Antibody mutations at the surface of a cyclophilin-like protein

The target is a cyclophilin-like domain-containing protein from Bacilli: MSKILLTVNGETFRATLESNHAVEAFLNRLPIVIKMNEMNGNEKYYDFSEGFPTESERVDRVKSGELMLFGSNTLVLFYKNFSTAYTYTRLGALDNLSNLAKVLGRKDVSVKIEQE

The starting antibody Fv, numbered sequentially along each chain, is: VH: EVQLLESGGGLVQPGGSLRLSCAASGFTFSDYIMSWVRQAPGKGLEWVSSIFDDPDKAYYADSVKGRFTISRDNSKNTLYLQMNSLRAEDTAVYYCARGGRIYEGDLRANSVWGQGTTVTVSS VL: QAVLTQPASLSASPGASASLTCTLRSGINVGYYSIYWYQQKPGSPPQYLLRYWSDSEKQQGSGVPSRFSGSKDASANAGILLISGLQSEDEADYYCMIYRRSSYVFGGGTKLTVL

Predicted starting complex, target first:
């Protein structure tokens, strides 16, 4: 299983990724620096111009630290736990959530993403 | 005007070493992935190596791993390729190529190429 | 087994069209890769022509005429370079490339002859 590093506001988080076609395509885009948009105090998202393979599934609940693909081109990082009726392709999750919500804050953030 | 100029090619015996250089101008060198691509006489293009901004983010074709080392000096806008344990099959024109911007993951084109420097490995 | 396969040669007449194929290895889906194309004339370095992801996400290289275009044939698992209105100066070697697993992977090249 592949590992990546997310650096946000000077803090670095390791994530463990799934083994699927979406992850393979996502890794092929790294390293990147993206401006992720804030949504609802729950998540940050970024719309890629080149879509990904999808394996959309109903997740019922999302957890803080999960990294998912919404539709074919929207990367989502969740930082709250909540129930959802939407479908997502799972990409992975952060290994350690210490201070994630505080580090991300309630504004748009610049995120550096790279393969470990 | 964006320019890449390779140097350091020459004739060398098998088992020998050679160091190639590529002088870059006309762009912010440190922002770009830099690559070496070679072409043996009468053959196609073969990617050799690429380097990002971090020395630990250097990548190599299997055919050269352990023998070649790519490096860059961003203060001199210069890319290097140290070639050790050279073999006859390393005989080629070696091109320096500018790749995509390091943190723009969607565009990886080798958009600018140098004129090449010739390496001949022969006893 | 080669990652990218190109026919070694292709001939076409001036004013006609040429369709150059770049077939990906079984198990590597063309739909998940941008296909990059390069032209190389004798004695010269390669020149970047274009990138094709989809009709809505593509890039023409600087100064490359619009008669050069890219596409994908999903049923053949291939990238396609179309050259319309062939001119004698289009006689060259053409390479496809994908970026995969931190590597720039080139096809073997197609020599296009304009007769």
């Amino acid at each position: 299983m592949s590992k990546i590093l997310l650096t946000v506001n000077g803090e670095t988080f390791r994530a463990t990724l799934e083994s699927n076609h979406a992850v393979e395509a996502f890794l092929n885009r790294l390293p990147i620096v993206i401006k992720m948009n804030e949504m609802n105090g729950n998540e940050k998202y970024y719309d890629f111009s080149e879509g990904f393979p999808t394996e959309s599934e109903r997740v019922d609940r999302v957890k803080s630290g999960e990294l998912m693909l919404f539709g074919s081109n929207t990367l989502v990082l969740f930082y709250k736990n909540f129930s959802t009726a939407y479908t997502y392709t799972r990409l992975g999750a952060l290994d350690n959530l210490s201070n994630l919500a505080k580090v991300l804050g309630r504004k748009d953030v610049s995120v550096k993403i790279e393969q470990e | 005007e964006v320019q890449l100029l390779e140097s350091g090619g020459g004739l060398v015996q098998p088992g020998g070493s050679l160091r190639l250089s590529c002088a870059a101008s006309g762009f912010t060198f440190s922002d770009y992935i830099m690559s070496w691509v070679r072409q043996a006489p009468g053959k196609g293009l073969e990617w050799v190596s690429s380097i990002f901004d971090d020395p630990d983010k250097a990548y190599y074709a299997d055919s050269v791993k352990g023998r070649f080392t790519i490096s860059r000096d961003n203060s001199k806008n210069t890319l290097y390729l140290q070639m050790n344990s050279l073999r006859a099959e390393d005989t080629a024109v070696y091109y320096c190529a500018r790749g995509g911007r390091i943190y723009e993951g969607d565009l990886r084109a080798n958009s600018v190429w140098g004129q090449g420097t010739t390496v001949t490995v022969s006893s | 087994q080669a990652v990218l396969t190109q026919p070694a040669s292709l001939s076409a007449s001036p004013g006609a069209s040429a369709s150059l194929t770049c077939t990906l290895r079984s198990g590597i889906n063309v739909g998940y890769y941008s296909i990059y194309w390069y032209q190389q004339k004798p004695g010269s370095p390669p020149q970047y022509l274009l990138r094709y992801w989809s009709d809505s996400e593509k890039q023409q290289g600087s100064g490359v005429p619009s008669r050069f275009s890219g596409s994908k044939d999903a049923s053949a698992n291939a990238g396609i370079l179309l050259i319309s209105g062939l001119q004698s100066e289009d006689e060259a070697d053409y390479y496809c490339m994908i970026y995969r697993r931190s590597s720039y992977v080139f096809g073997g090249g197609t020599k296009l002859t304009v007769l």

All structures and binding outcomes here are predictions, with no experimental measurements behind them.

Round 1 combines VH Ile102Val, Tyr103Val and Asp106Leu, and predicted affinity decreases sharply. VH Val102 gains packing against target Val33, but VH Val103 only grazes that residue and loses the backbone hydrogen bond to it. VH Leu106 trades a salt bridge with target Arg29 for contact with target Phe48. Either loss could matter. The starting design remains the running best.

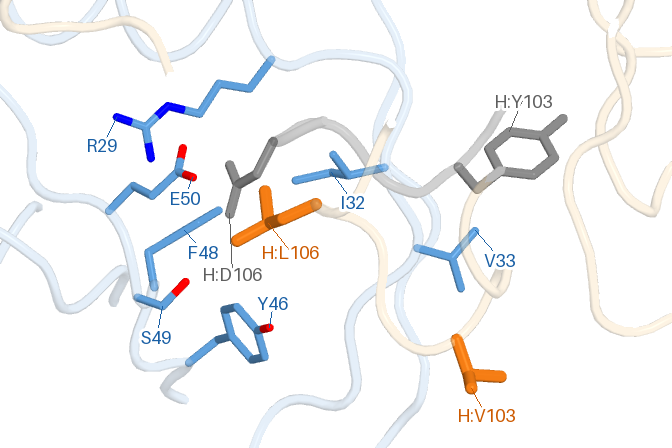
VH Asp106Leu and Tyr103Val near target Arg29, Val33 and Phe48, with old side chains gray, new ones orange and target residues blue. The close-ups each come from a single predicted structure, whose polar contacts are dashed; the discussion ignores those that don't recur across predictions.

Round 2 pairs VH Asn110Phe with VL Glu57Val, and computed binding goes up. VL Glu57, in CDR-L2, sits close to the likewise negative target Glu50. Valine removes that repulsion while still touching target Ser49, a plausible source of the gain. VH position 110 makes no lasting target contact either way, though an indirect contribution is possible. Both mutations carry forward.

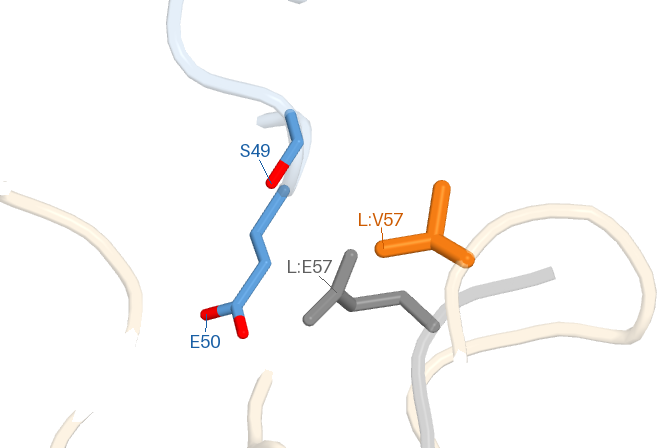
VL Glu57Val beside target Ser49 and Glu50.

In round 3, VH Lys57Leu, VH Gly100Pro and VL Trp53Tyr together are expected to enhance affinity. VH Leu57 removes a positive charge beside target Lys112 and adds nonpolar contact with target Pro31, both chemically favorable. VH position 100 has no persistent target partner, while VL Tyr53 replaces packing against target Gly51 with a hydrogen bond to its backbone. All three enter the running best.

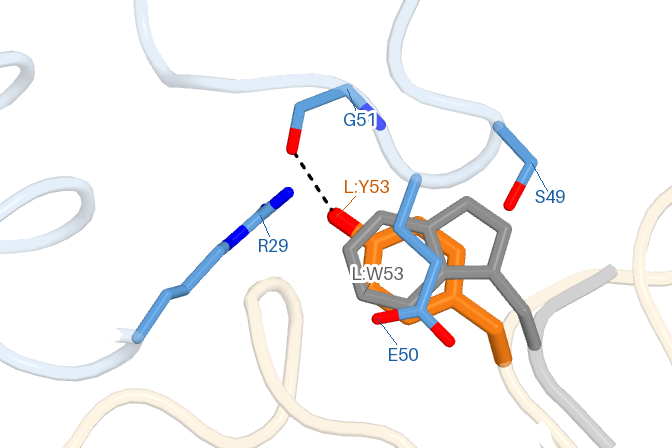
VL Trp53Tyr beside target Glu50 and Gly51.

Round 4 makes the reversal VL Tyr53Trp alone, and predicted affinity increases. Tryptophan gives up the hydrogen bond and again lies against target Glu50 and Gly51. Perhaps that bond does not repay the cost of taking tyrosine's hydroxyl out of water. Tryptophan is kept, and the previous gain probably belongs to one or both VH mutations.

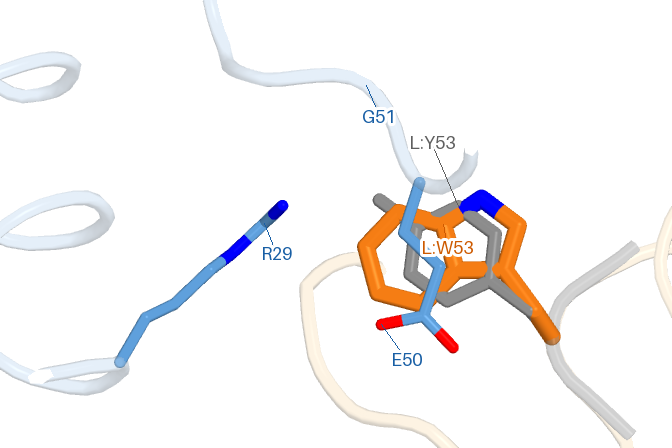
VL Tyr53Trp with target Arg29, Glu50 and Gly51.

Round 5 tries VL Tyr33Arg in CDR-L1, and computed binding goes down steeply. Tyrosine hydrogen-bonds to target Asn28, whereas arginine merely rests against it. VL Arg101 picks up a bond to that asparagine, but VH Leu57 loses target Pro31. A flexible, charged side chain seems a poor substitute for the ring here, so tyrosine stays.

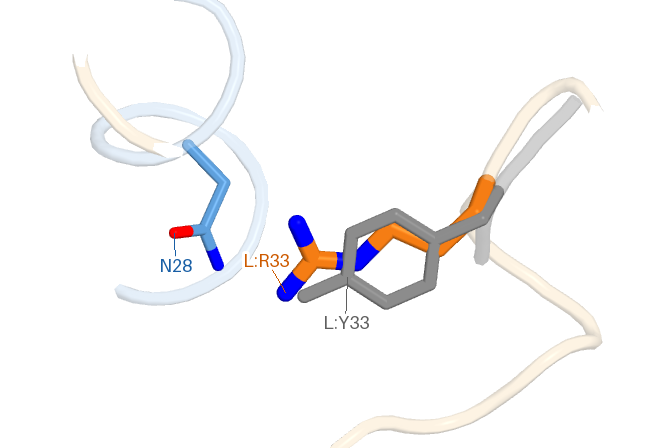
VL Tyr33Arg next to target Asn28.

Round 6 brings VH Pro55Asp, Pro100Gly and Gly105Pro, a set that is expected to help. Where glycine had no stable contact, VH Pro105 in CDR-H3 nestles against target Ile32, Ile34 and Tyr46. Covering this hydrophobic patch, and perhaps stiffening the loop, could explain the gain. VH positions 55 and 100 make no regular target contact but may act indirectly: the salt bridge to target Lys112 shifts from VH Asp54 to VH Asp56. This becomes the running best.

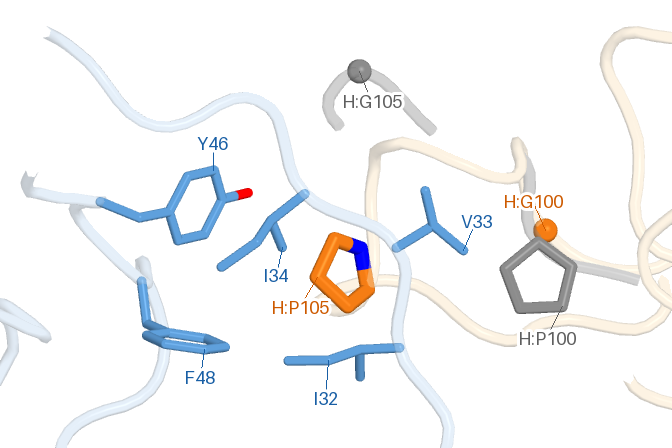
VH Gly105Pro and Pro100Gly with target Ile32, Ile34 and Tyr46, the old binder superimposed on the new pose.

With VH Asp106Thr and VL Ser34His in round 7, predicted affinity decreases greatly. In the running best, VH Asp106 pairs with target Arg29 and hydrogen-bonds to target Ser49 and the Glu50 backbone, while VL Ser34 bonds to target Glu50. The variant cannot be placed reliably on the target, so its contacts are unknown. Neither mutation is kept.

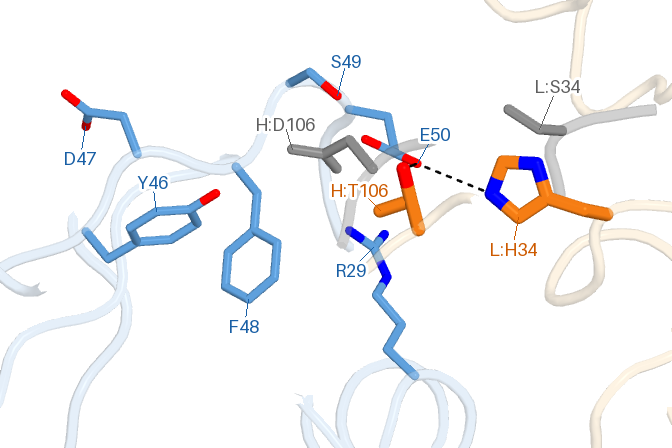
VH Asp106Thr and VL Ser34His with target Arg29, Ser49 and Glu50.

Round 8, VH Asp106Lys with VL Val57Leu, is expected to reduce affinity. Lysine might seem a good partner for target Glu50, but it hardly reaches it and forfeits aspartate's salt bridge and hydrogen bonds. VL Leu57 makes fuller contact with target Ser49 and Glu50, apparently without compensating. The running best stands.

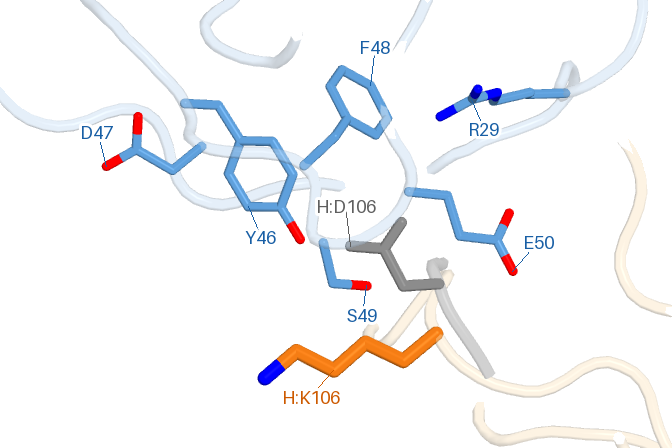
VH Asp106Lys among target Arg29, Ser49 and Glu50.

Round 9 introduces VH Phe52Asp, VL Tyr33Arg and VL Ser102Glu, and computed binding drops a long way. VH Phe52, in CDR-H2, covers target Pro31, Ile32 and Val33, a nonpolar stretch that aspartate largely abandons. VL Arg33 again loses the bond to target Asn28, while VL Glu102 still bonds to the backbone of target Leu30. Since VL Tyr33Arg is costly alone, the others' shares are unclear. All are discarded.

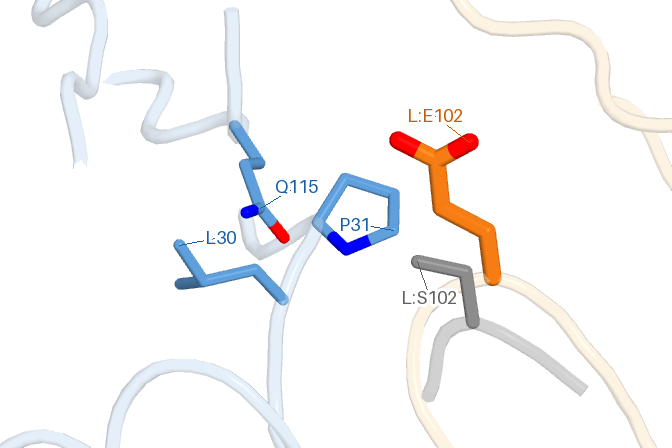
VL Ser102Glu near target Leu30, Pro31 and Gln115.

Round 10 tests VH Tyr103Leu, VL Trp53Tyr and VL Ser102Tyr, and predicted affinity is about unchanged. VH Leu103 retains target Val33 and Ile34 but loses Lys35. VL Tyr53 again bonds to target Gly51, and VL Tyr102 adds packing against target Leu30, Pro31 and Gln115. Those additions may offset the tyrosine penalty seen in round 4. The running best is retained.

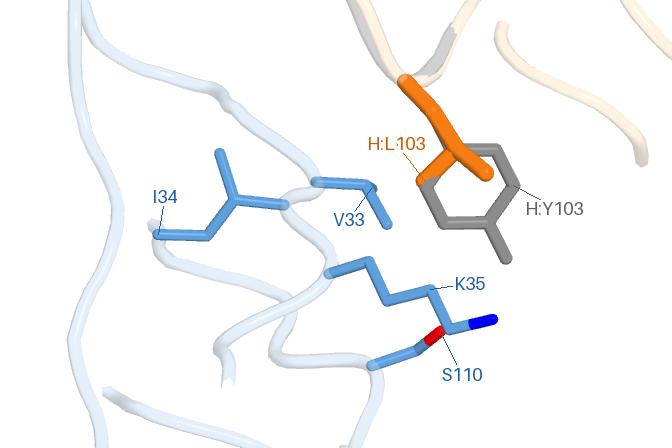
VH Tyr103Leu beside target Val33, Ile34 and Lys35.

In round 11, VH Pro105Arg, VH Asp106Pro and VL Tyr36Arg are expected to hurt badly. Both new CDR-H3 residues only brush target Tyr46, and VL position 36 loses its faint contact with target Glu50. Giving up the hydrophobic packing and the aspartate's polar network together probably explains the fall. Nothing carries forward.

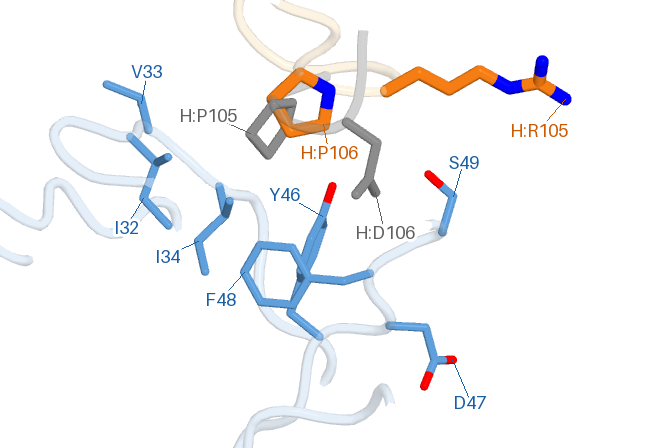
VH Pro105Arg and Asp106Pro near target Ile32, Ile34, Tyr46 and Ser49.

Round 12 makes VL Tyr32Phe and Ser34Ile, and computed binding goes down markedly. VL Phe32 keeps target Pro53 but exchanges target Phe52 for His21. VL Ile34 puts hydrocarbon against target Glu50, where serine offered a hydrogen bond. Depriving a carboxylate of its partner is a likely cost, though the two mutations are not separated. Both are dropped.

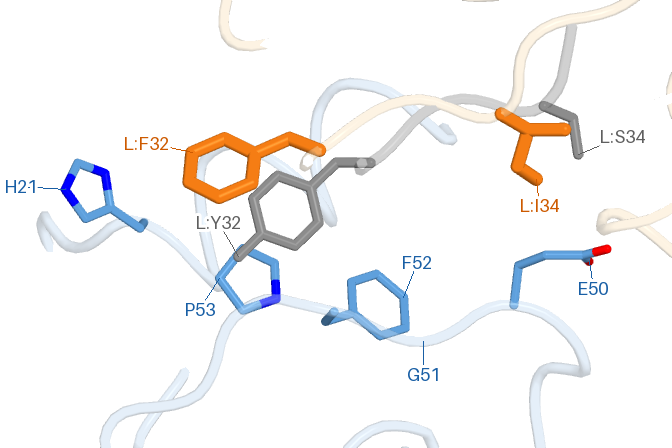
VL Tyr32Phe and Ser34Ile with target His21, Glu50, Phe52 and Pro53.

Round 13 joins VH Arg108Leu to VL Trp53Thr, with a large decrease in predicted affinity. Leucine cannot reproduce arginine's hydrogen bonds to the backbone of target Arg29 and Pro31. Threonine still meets target Glu50 but no longer Gly51. The salt bridges from VH Asp106 to target Arg29 and from VL Arg51 to target Glu50 also vanish, suggesting wider disruption. The running best is unchanged.

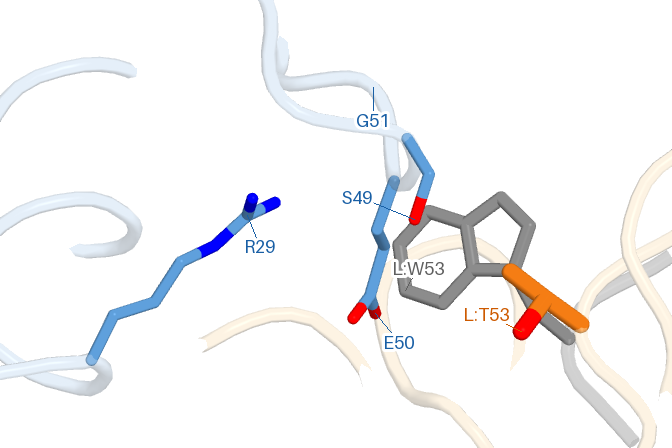
VL Trp53Thr with target Arg29, Glu50 and Gly51.

Round 14 combines VH Phe52Asn, VL Arg51His and VL Val57Tyr, which are expected to reduce affinity severely. Asparagine loses most of the ring's packing along target Pro31 to Val33, and histidine breaks the framework salt bridge to target Glu50. VL Tyr57 leans on target Ser49 and Glu50, seemingly too little in return. The set is rejected.

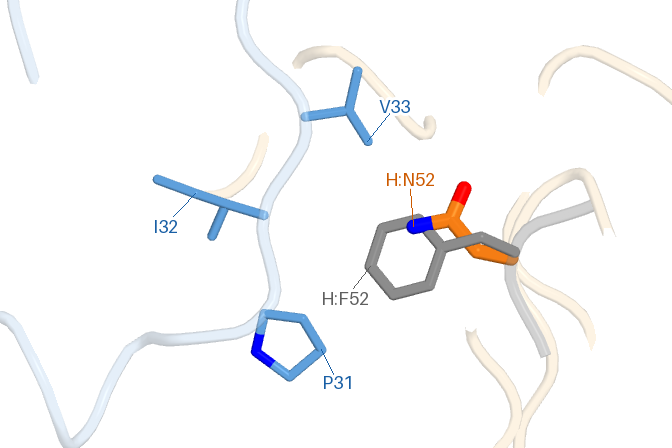
VH Phe52Asn beside target Pro31, Ile32 and Val33.

Round 15 tries VL Trp53Phe alone, and computed binding holds roughly steady. Phenylalanine keeps contact with target Glu50 and loses Gly51, so the latter looks dispensable. This supports the idea that tyrosine's drawback is its hydroxyl rather than its smaller ring. Tryptophan remains.

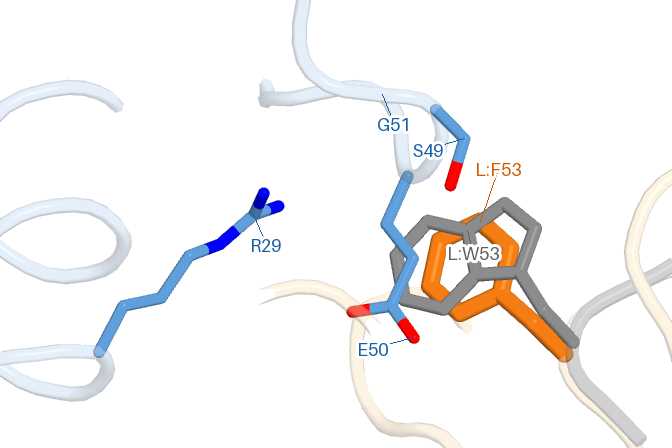
VL Trp53Phe beside target Glu50 and Gly51.

The overall best is the design from round 6, with much higher predicted affinity than the start. It carries VH Pro55Asp, Lys57Leu, Gly105Pro and Asn110Phe, plus VL Glu57Val: VH: EVQLLESGGGLVQPGGSLRLSCAASGFTFSDYIMSWVRQAPGKGLEWVSSIFDDDDLAYYADSVKGRFTISRDNSKNTLYLQMNSLRAEDTAVYYCARGGRIYEPDLRAFSVWGQGTTVTVSS VL: QAVLTQPASLSASPGASASLTCTLRSGINVGYYSIYWYQQKPGSPPQYLLRYWSDSVKQQGSGVPSRFSGSKDASANAGILLISGLQSEDEADYYCMIYRRSSYVFGGGTKLTVL

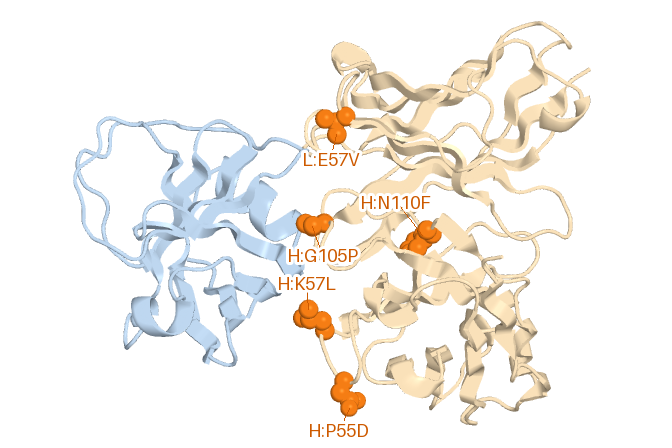
The final complex, with the target pale blue, the binder pale orange and side chains that differ from the start as orange spheres.

The predictions favor nonpolar cover for target Pro31 through Ile34 and Tyr46: phenylalanine at VH 52, leucine at VH 57, proline at VH 105, and tyrosine or possibly leucine at VH 103. Around target Asn28, Arg29, Ser49 and Glu50, they favor specific polar partners: VH Asp106 and VL Arg51 for salt bridges, and VH Arg108, VL Tyr33 and VL Ser34 for hydrogen bonds. Beside target Glu50, they prefer tryptophan or phenylalanine at VL 53 and an uncharged residue such as valine at VL 57.

They disfavor glutamate at VL 57 and lysine at VH 57, each facing a like charge, as well as arginine at VL 33, tyrosine at VL 53, small polar residues at VH 52, and every tested replacement of VH Asp106. Only VL 33 and VL 53 are tested by single mutations, so the other preferences are inferences from combined changes.